Design review of a nanobody against a FeoA-like domain

The target was a ferrous iron transporter FeoA-like domain-containing protein.

Target sequence: MLSRSSDAVPLPLTDPSRPVVCVKVVAGHRLRQRLADLGIVPGTELNVVRPHAPGGPLVVEVRGSRLALGQGMAHGILVVPADTDGS

Starting nanobody, numbered sequentially along the chain: QVQLQESGGGLVQPGGSLRLSCIASGRTSSISIMGWFRQVPGKERTFVSGIDLSGGITYYVNSVKGRFTISRDRAKNTVYLQMNSLKPEDTAVYYCAAYDSAVYEIYWGQGTQVTVSS

This is the structural model for those sequences.
């Protein structure tokens, strides 16, 4: 159980240089199911891949694979920094 | 490309209220989510609240739930943060943020100081 919920941020508003962990998916039924089908559920570690060119999809790395997220898919993924119990 | 202008900060006593505003101007048609972060000197900027501009879904960190309310005026490209029951730990510089989904960029305002002190 993560104790860092005060740091939860919608994925598009995160710093792309650091790994994050999904703590909640806030989306309608259809979109939540699509994210789950792609393996994005609470507990999933994600890295935002820094885009090389504007206008492309938001790309994340999940378990070594890259996934392109549609515009609305990323908004509902709430994340925290990968938890290290850092002090 | 996108300019964000915050206002509404100030000095208030514990238990008081403030309303922050953030007006977005420029090329705003691809802004899909806006929100508020806050920063205490010597610490990283941390998320406070956000709003999905397409569906109106709102997001809050736990420490502000029930006290802060984010809302929008789509006609004015403006997002508001109503801050009630303010506590000394809410003291920070508050920054408006906007995500441009066409270019995958986050834009930031200049910040507005909120100080909660007796």
């Amino acid at each position: 159980m993560l104790s860092r919920s005060s740091d939860a941020v919608p994925l598009p508003l995160t710093d792309p240089s650091r790994p994050v962990v999904c703590v909640k998916v806030v989306a309608g039924h259809r979109l939540r199911q699509r994210l789950a089908d792609l393996g994005i559920v609470p507990g999933t570690e994600l890295n935002v891949v820094r885009p090389h060119a504007p206008g492309g999809p938001l790309v994340v790395e999940v378990r070594g694979s890259r996934l392109a997220l549609g515009q609305g898919m990323a908004h509902g993924i709430l994340v925290v920094p990968a938890d290290t119990d850092g002090s | 490309q996108v300019q964000l202008q915050e206002s509404g900060g100030g000095l208030v006593q514990p238990g008081g209220s403030l309303r922050l505003s953030c007006i977005a101007s420029g090329r705003t048609s691809s802004i899909s989510i806006m929100g508020w972060f806050r920063q205490v000197p010597g610490k990283e900027r941390t998320f406070v609240s956000g709003i999905d501009l397409s569906g109106g879904i709102t997001y809050y960190v736990n420490s502000v739930k029930g006290r802060f309310t984010i809302s929008r005026d789509r006609a004015k490209n403006t997002v508001y943060l109503q801050m009630n029951s303010l506590k000394p730990e809410d003291t920070a510089v508050y920054y408006c943020a906007a995500y441009d989904s066409a270019v995958y960029e986050i834009y930031w305002g200049q910040g507005t100081q909120v100080t909660v002190s007796s």

All structures and binding outcomes here were computed predictions, and none was measured.

The first mutant combined Y59W in CDR2 with Y99K in CDR3. In the starting design, the initial reference, Y59 lay against target P10, V26 and L78 and hydrogen-bonded to the backbone of target H75, while Y99 rested on target P12. With the binder so modified, its predicted affinity fell sharply. No reliable complex emerged. Both tyrosines had met nonpolar surfaces, which a bulkier ring or a charge may have suited poorly.

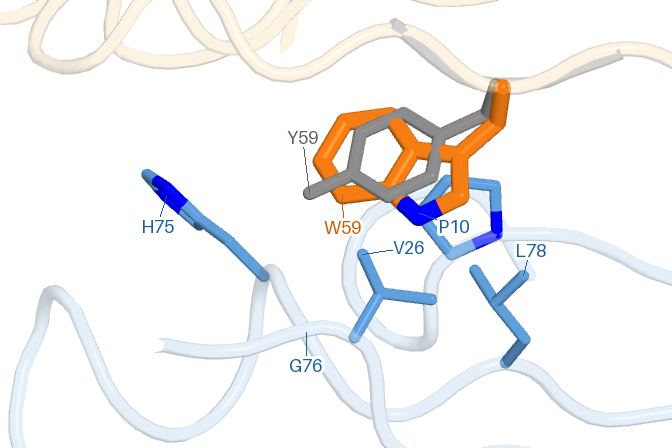
Y59W laid onto the reference pose near target P10, V26, H75 and L78, with the old side chain gray, the new one orange and target residues blue. Only one of the repeated predictions is pictured each time, with dashes for its possible hydrogen bonds; the text counts only contacts that most of the models share.

I33E, Y99K, V103T and Y104W came next. CDR1's I33 touched target P10 and L13, Y99 met target P12, and V103 had no steady partner. Y104 contacted target L58 and hydrogen-bonded to the target's G56 backbone. Predicted engagement of the target waned greatly, leaving no dependable pose. Placing two charges against proline and leucine was a plausible cause.

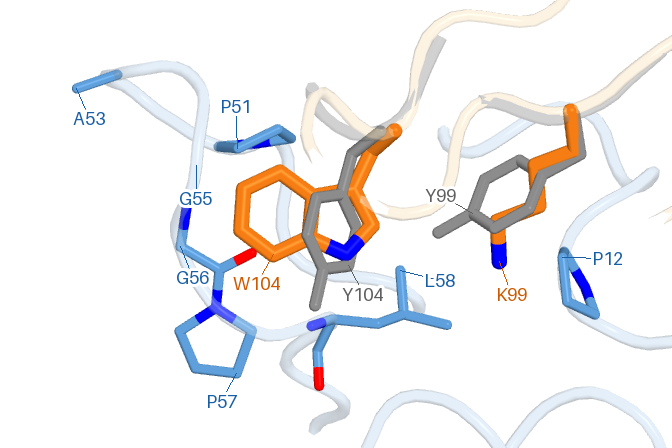
Y104W and Y99K laid onto the reference pose near target P12, G56 and L58.

S101T and A102Y altered CDR3, where S101 hydrogen-bonded to target Q71 and A102 made a backbone-to-backbone bond with target G55. Carrying both, the binder was about unchanged in predicted binding, and the reference stayed. T101 traded its hydrogen bond for packing, while Y102 kept the backbone bond and leaned on target P54 and G55. Such a bond needs no particular side chain, which may explain the tolerance.

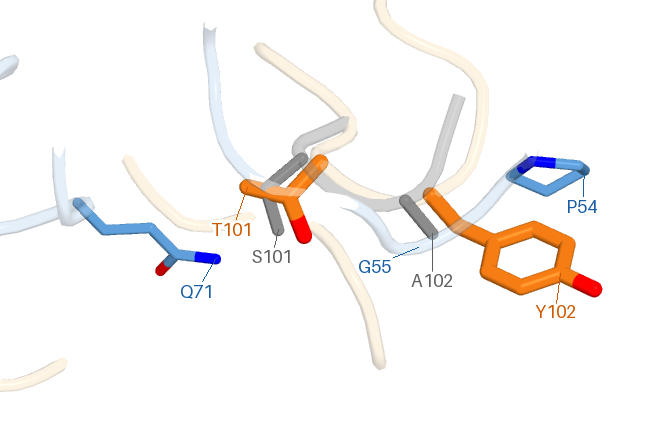
A102Y and S101T near target P54, G55 and Q71, with the old binder laid onto the new pose.

S32L, Y59F and Y104S each replaced a hydrogen-bonding residue: S32 and Y59 bonded to target H75, and Y104 to target G56. The predicted binding outlook was negative. The mutant could not be placed confidently, perhaps because leucine and phenylalanine lacked the hydroxyls that had held target H75.

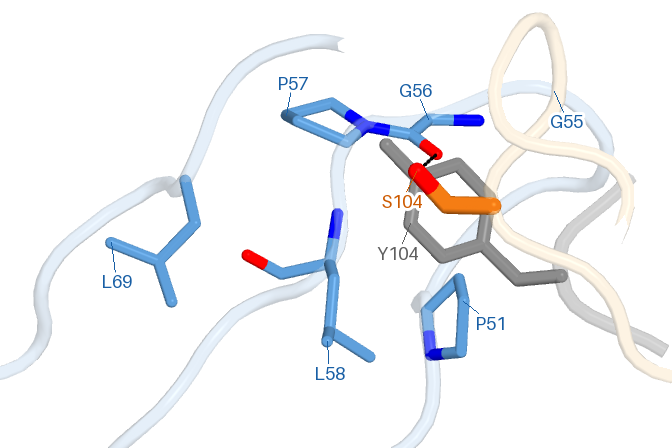
Y104S near target G56, P57 and L58.

V103I, Y104N and I106V changed a residue without steady contacts, the tyrosine at target G56 and L58, and an isoleucine on target L13. The result was a better binder by prediction, and it became the reference. N104 bonded to the backbones of target G56 and P57 while still touching L58, I103 grazed target G55, and V106 stayed on L13. A compact amide may have suited the exposed loop backbone, although no mutation was isolated.

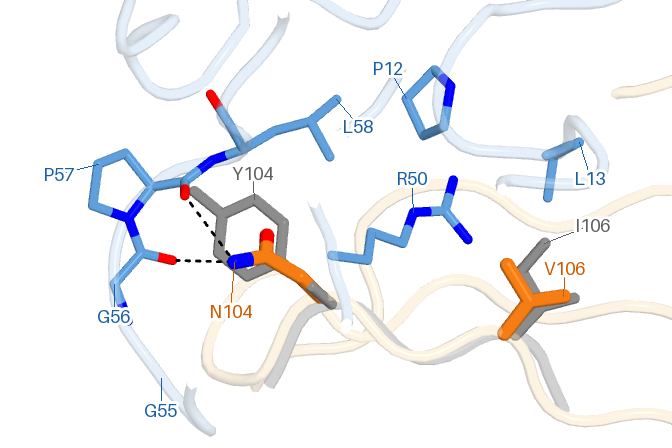
Y104N and I106V near target L13, G56, P57 and L58.

I33L was paired with E105R. I33 now touched target P10, L13 and H75, whereas E105 had no steady partner. Through these mutations the binder's predicted affinity rose, and both were carried forward. L33 kept target L13 and H75 but exchanged P10 for P12, and I103 settled against target G55. Leucine's branching may have fitted this patch better, though R105, still without steady contacts, could have helped indirectly.

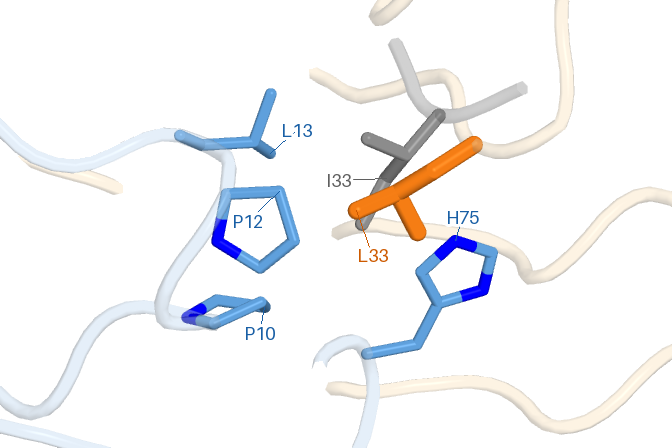
I33L near target P10, P12, L13 and H75.

S32G and V106I changed the serine bonded to target H75 and the valine on target L13. Predicted engagement weakened. G32 only brushed H75, I106 still met L13, and framework F37 lost target V9. The missing hydroxyl was a likely cost, but the return to isoleucine could also have mattered.

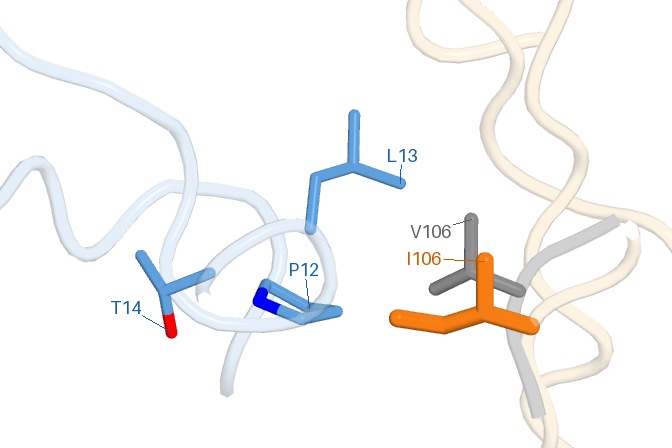
V106I near target P12, L13 and T14.

S29F, S30G and M34V in CDR1 came with G55S in the binder's CDR2, all at positions without steady target contact. Carrying these, the binder was improved in predicted binding and became the reference. The new residues had no steady partners either, so contacts did not explain the gain. An effect on loop shape was possible.

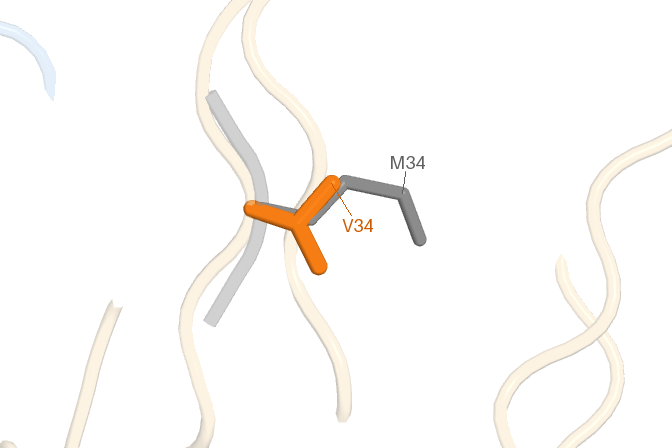
M34V, with no target residue close enough to be drawn.

G35V, I57H, Y59N and A97Q followed. G35 and A97 grazed target L13, I57 grazed target V26, and Y59 spanned target P10, V26, H75, G76 and L78. The predicted outlook was strongly negative, with no trustworthy pose. Asparagine probably could not cover the tyrosine's broad site, and larger residues near target L13 may have crowded it.

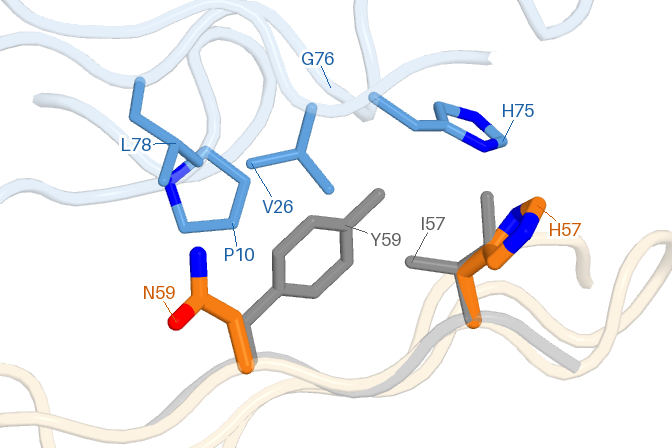
Y59N and I57H laid onto the reference pose near target P10, V26, H75 and L78.

L33S and Y99R replaced two residues that both packed against target P12 and H75, with L33 also reaching target L13. This made a much worse predicted binder, lacking a settled pose. A small polar residue and a charged one probably stripped the nonpolar cover from target P12.

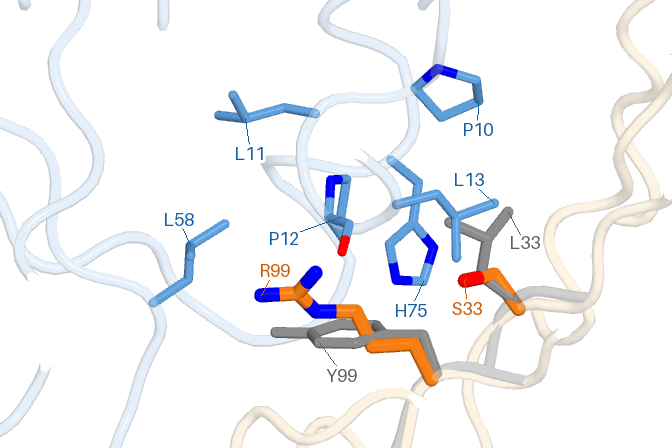
Y99R and L33S laid onto the reference pose near target P12, L13 and H75.

G35L, S101L and I103T changed the glycine beside target L13, the serine now packed against target Q71, and the isoleucine skimming target G55 and G56. With these mutations, predicted affinity dropped steeply, and no convincing complex formed. Leucine may have been too large for the glycine's place, although the other two mutations could not be cleared.

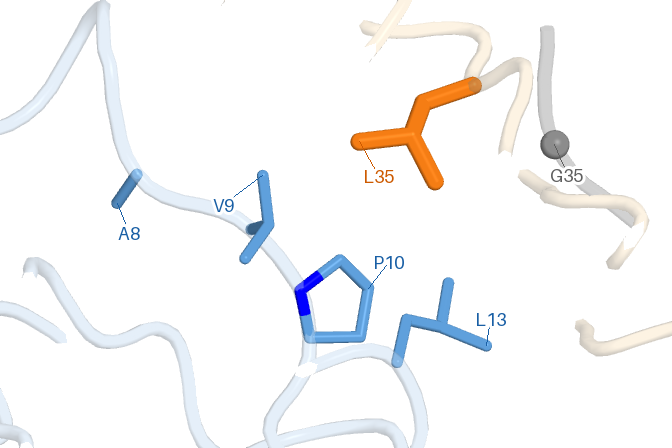
G35L near target V9, P10 and L13.

I57L and Y99E altered the light contact with target V26 and the ring on target P12 and H75. Predicted engagement declined. L57 still grazed V26, and E99 kept P12 and hydrogen-bonded to H75, but S101 lost target Q71. The added bond apparently did not make up for the aromatic surface.

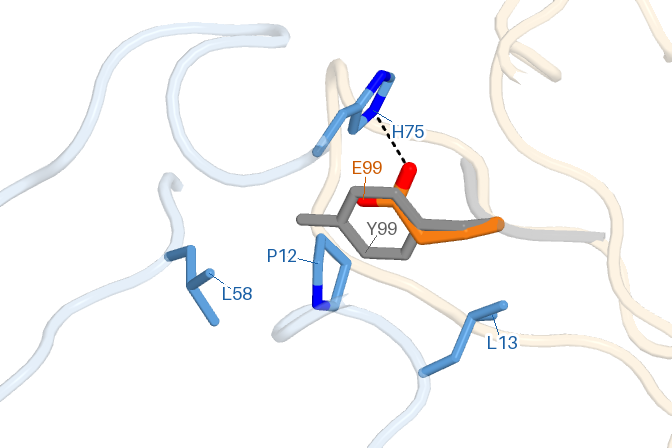
Y99E near target P12, L13 and H75.

S32T, L33V and Y99H changed three neighbors of target H75, the latter two also touching target P12. Carrying them, the binder was severely impaired in predicted binding. T32 lost the hydrogen bond, V33 lost P12, H99 lost H75, and Y59 slipped off target V26 and G76. Even these conservative swaps seemed to loosen a closely fitted site.

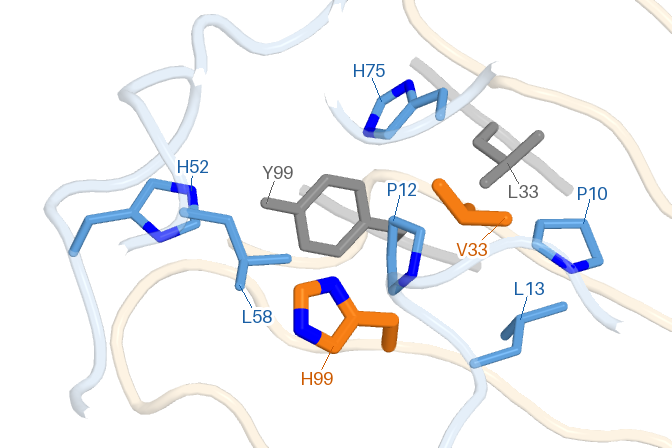
L33V and Y99H near target P12, L13 and H75.

A97H, A102K and V106H replaced an alanine grazing target L13, another now grazing target Q71, and the valine packed on L13. The predicted outlook was very unfavorable. H97 and framework F47 gained packing on target L13, and K102 on Q71, while H106 only brushed target P12 and L13. Polar rings may have suited the leucine poorly despite the added contacts.

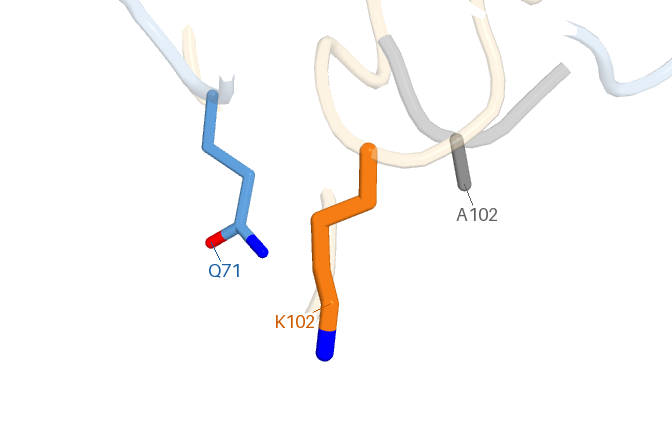
A102K near target Q71.

S32D, G35E, D52Y and V106I affected both the S32 and D52 hydrogen bonds to target H75 and two residues beside target L13. Prediction gave a far poorer binder with no credible pose. Disturbing the histidine's partners while putting a charge near the leucine could have accounted for it.

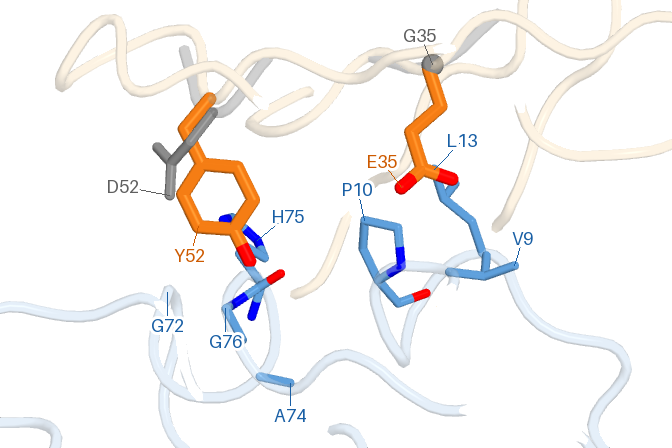
D52Y and G35E laid onto the reference pose near target P10, L13 and H75.

S32H, Y59H, Y99I and I103K replaced three partners of target H75 and the isoleucine near target G55 and G56. With the binder thus modified, predicted affinity fell heavily, and its position was uncertain. The simultaneous changes around target H75 were the likeliest cause.

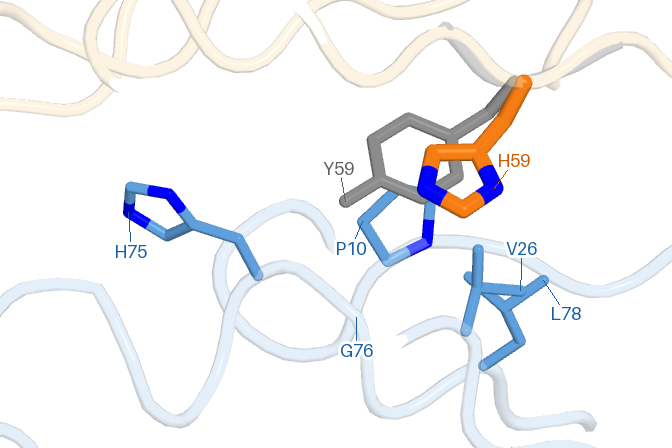
Y59H laid onto the reference pose near target P10, V26, H75 and L78.

G35A and I103P changed two light contacts, with target L13 and with target G55 and G56 respectively. Predicted engagement weakened drastically. A35 still grazed L13, and P103 grazed target P54 and G55, so contacts explained little. Either losing glycine or stiffening CDR3 with proline may have distorted the binder.

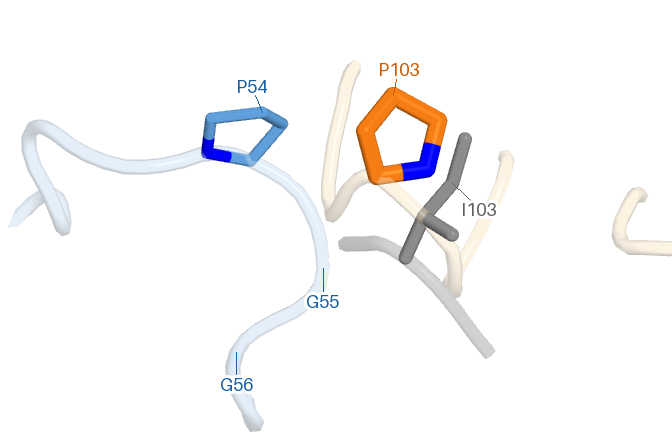
I103P near target P54, G55 and G56.

D52F, Y59W and Y99P replaced two hydrogen-bond partners of target H75 and the ring on target P12 and H75. Carrying these, the binder was greatly impaired in predicted binding and had no reliable pose. None of the new residues was likely to reproduce the original hold on the histidine.

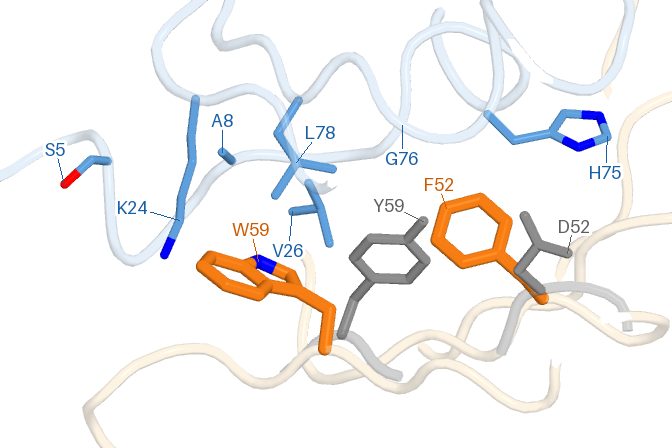
Y59W and D52F near target V26, H75, G76 and L78.

The best design was the eighth mutant, which had accumulated S29F, S30G, I33L, M34V, G55S, V103I, Y104N, E105R and I106V. It was predicted to bind far better than the start, with a moderately confident interface.

Final sequence: QVQLQESGGGLVQPGGSLRLSCIASGRTFGISLVGWFRQVPGKERTFVSGIDLSSGITYYVNSVKGRFTISRDRAKNTVYLQMNSLKPEDTAVYYCAAYDSAINRVYWGQGTQVTVSS

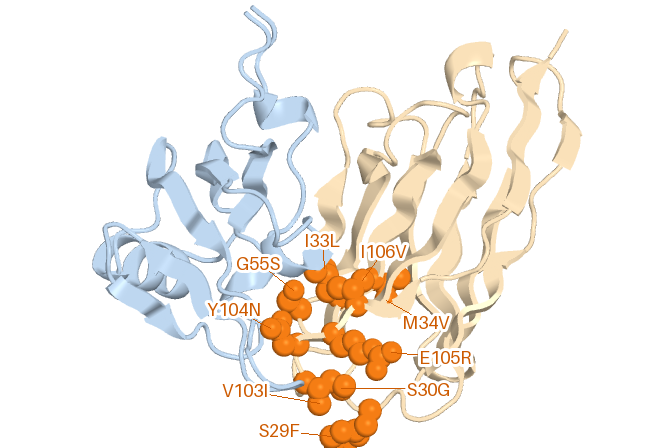
The whole final complex, with the target pale blue, the binder pale orange and side chains that differ from the start as orange spheres.

The predictions favored nonpolar cover for the target's V9, P10, P12 and L13, supplied by binder L33, F37, F47, Y99 and V106. They also favored small hydrogen-bonding partners for target H75, namely binder S32 and D52, and a tyrosine at binder position 59 that bonded to the H75 backbone while covering target P10, V26, G76 and L78. At the edges, binder N104 lay against target P57 and L58, S101 met target Q71, and framework E44 formed a salt bridge with target R18.

Every mutant that replaced binder S32, G35, D52, Y59 or Y99 had weaker predicted binding, though always alongside other mutations. The predictions therefore favored keeping those residues and avoiding charged or bulky polar additions beside target P12 and L13. The modelled gains came with modest aliphatic swaps, a compact amide at binder position 104 and changes to loop residues outside the direct contacts.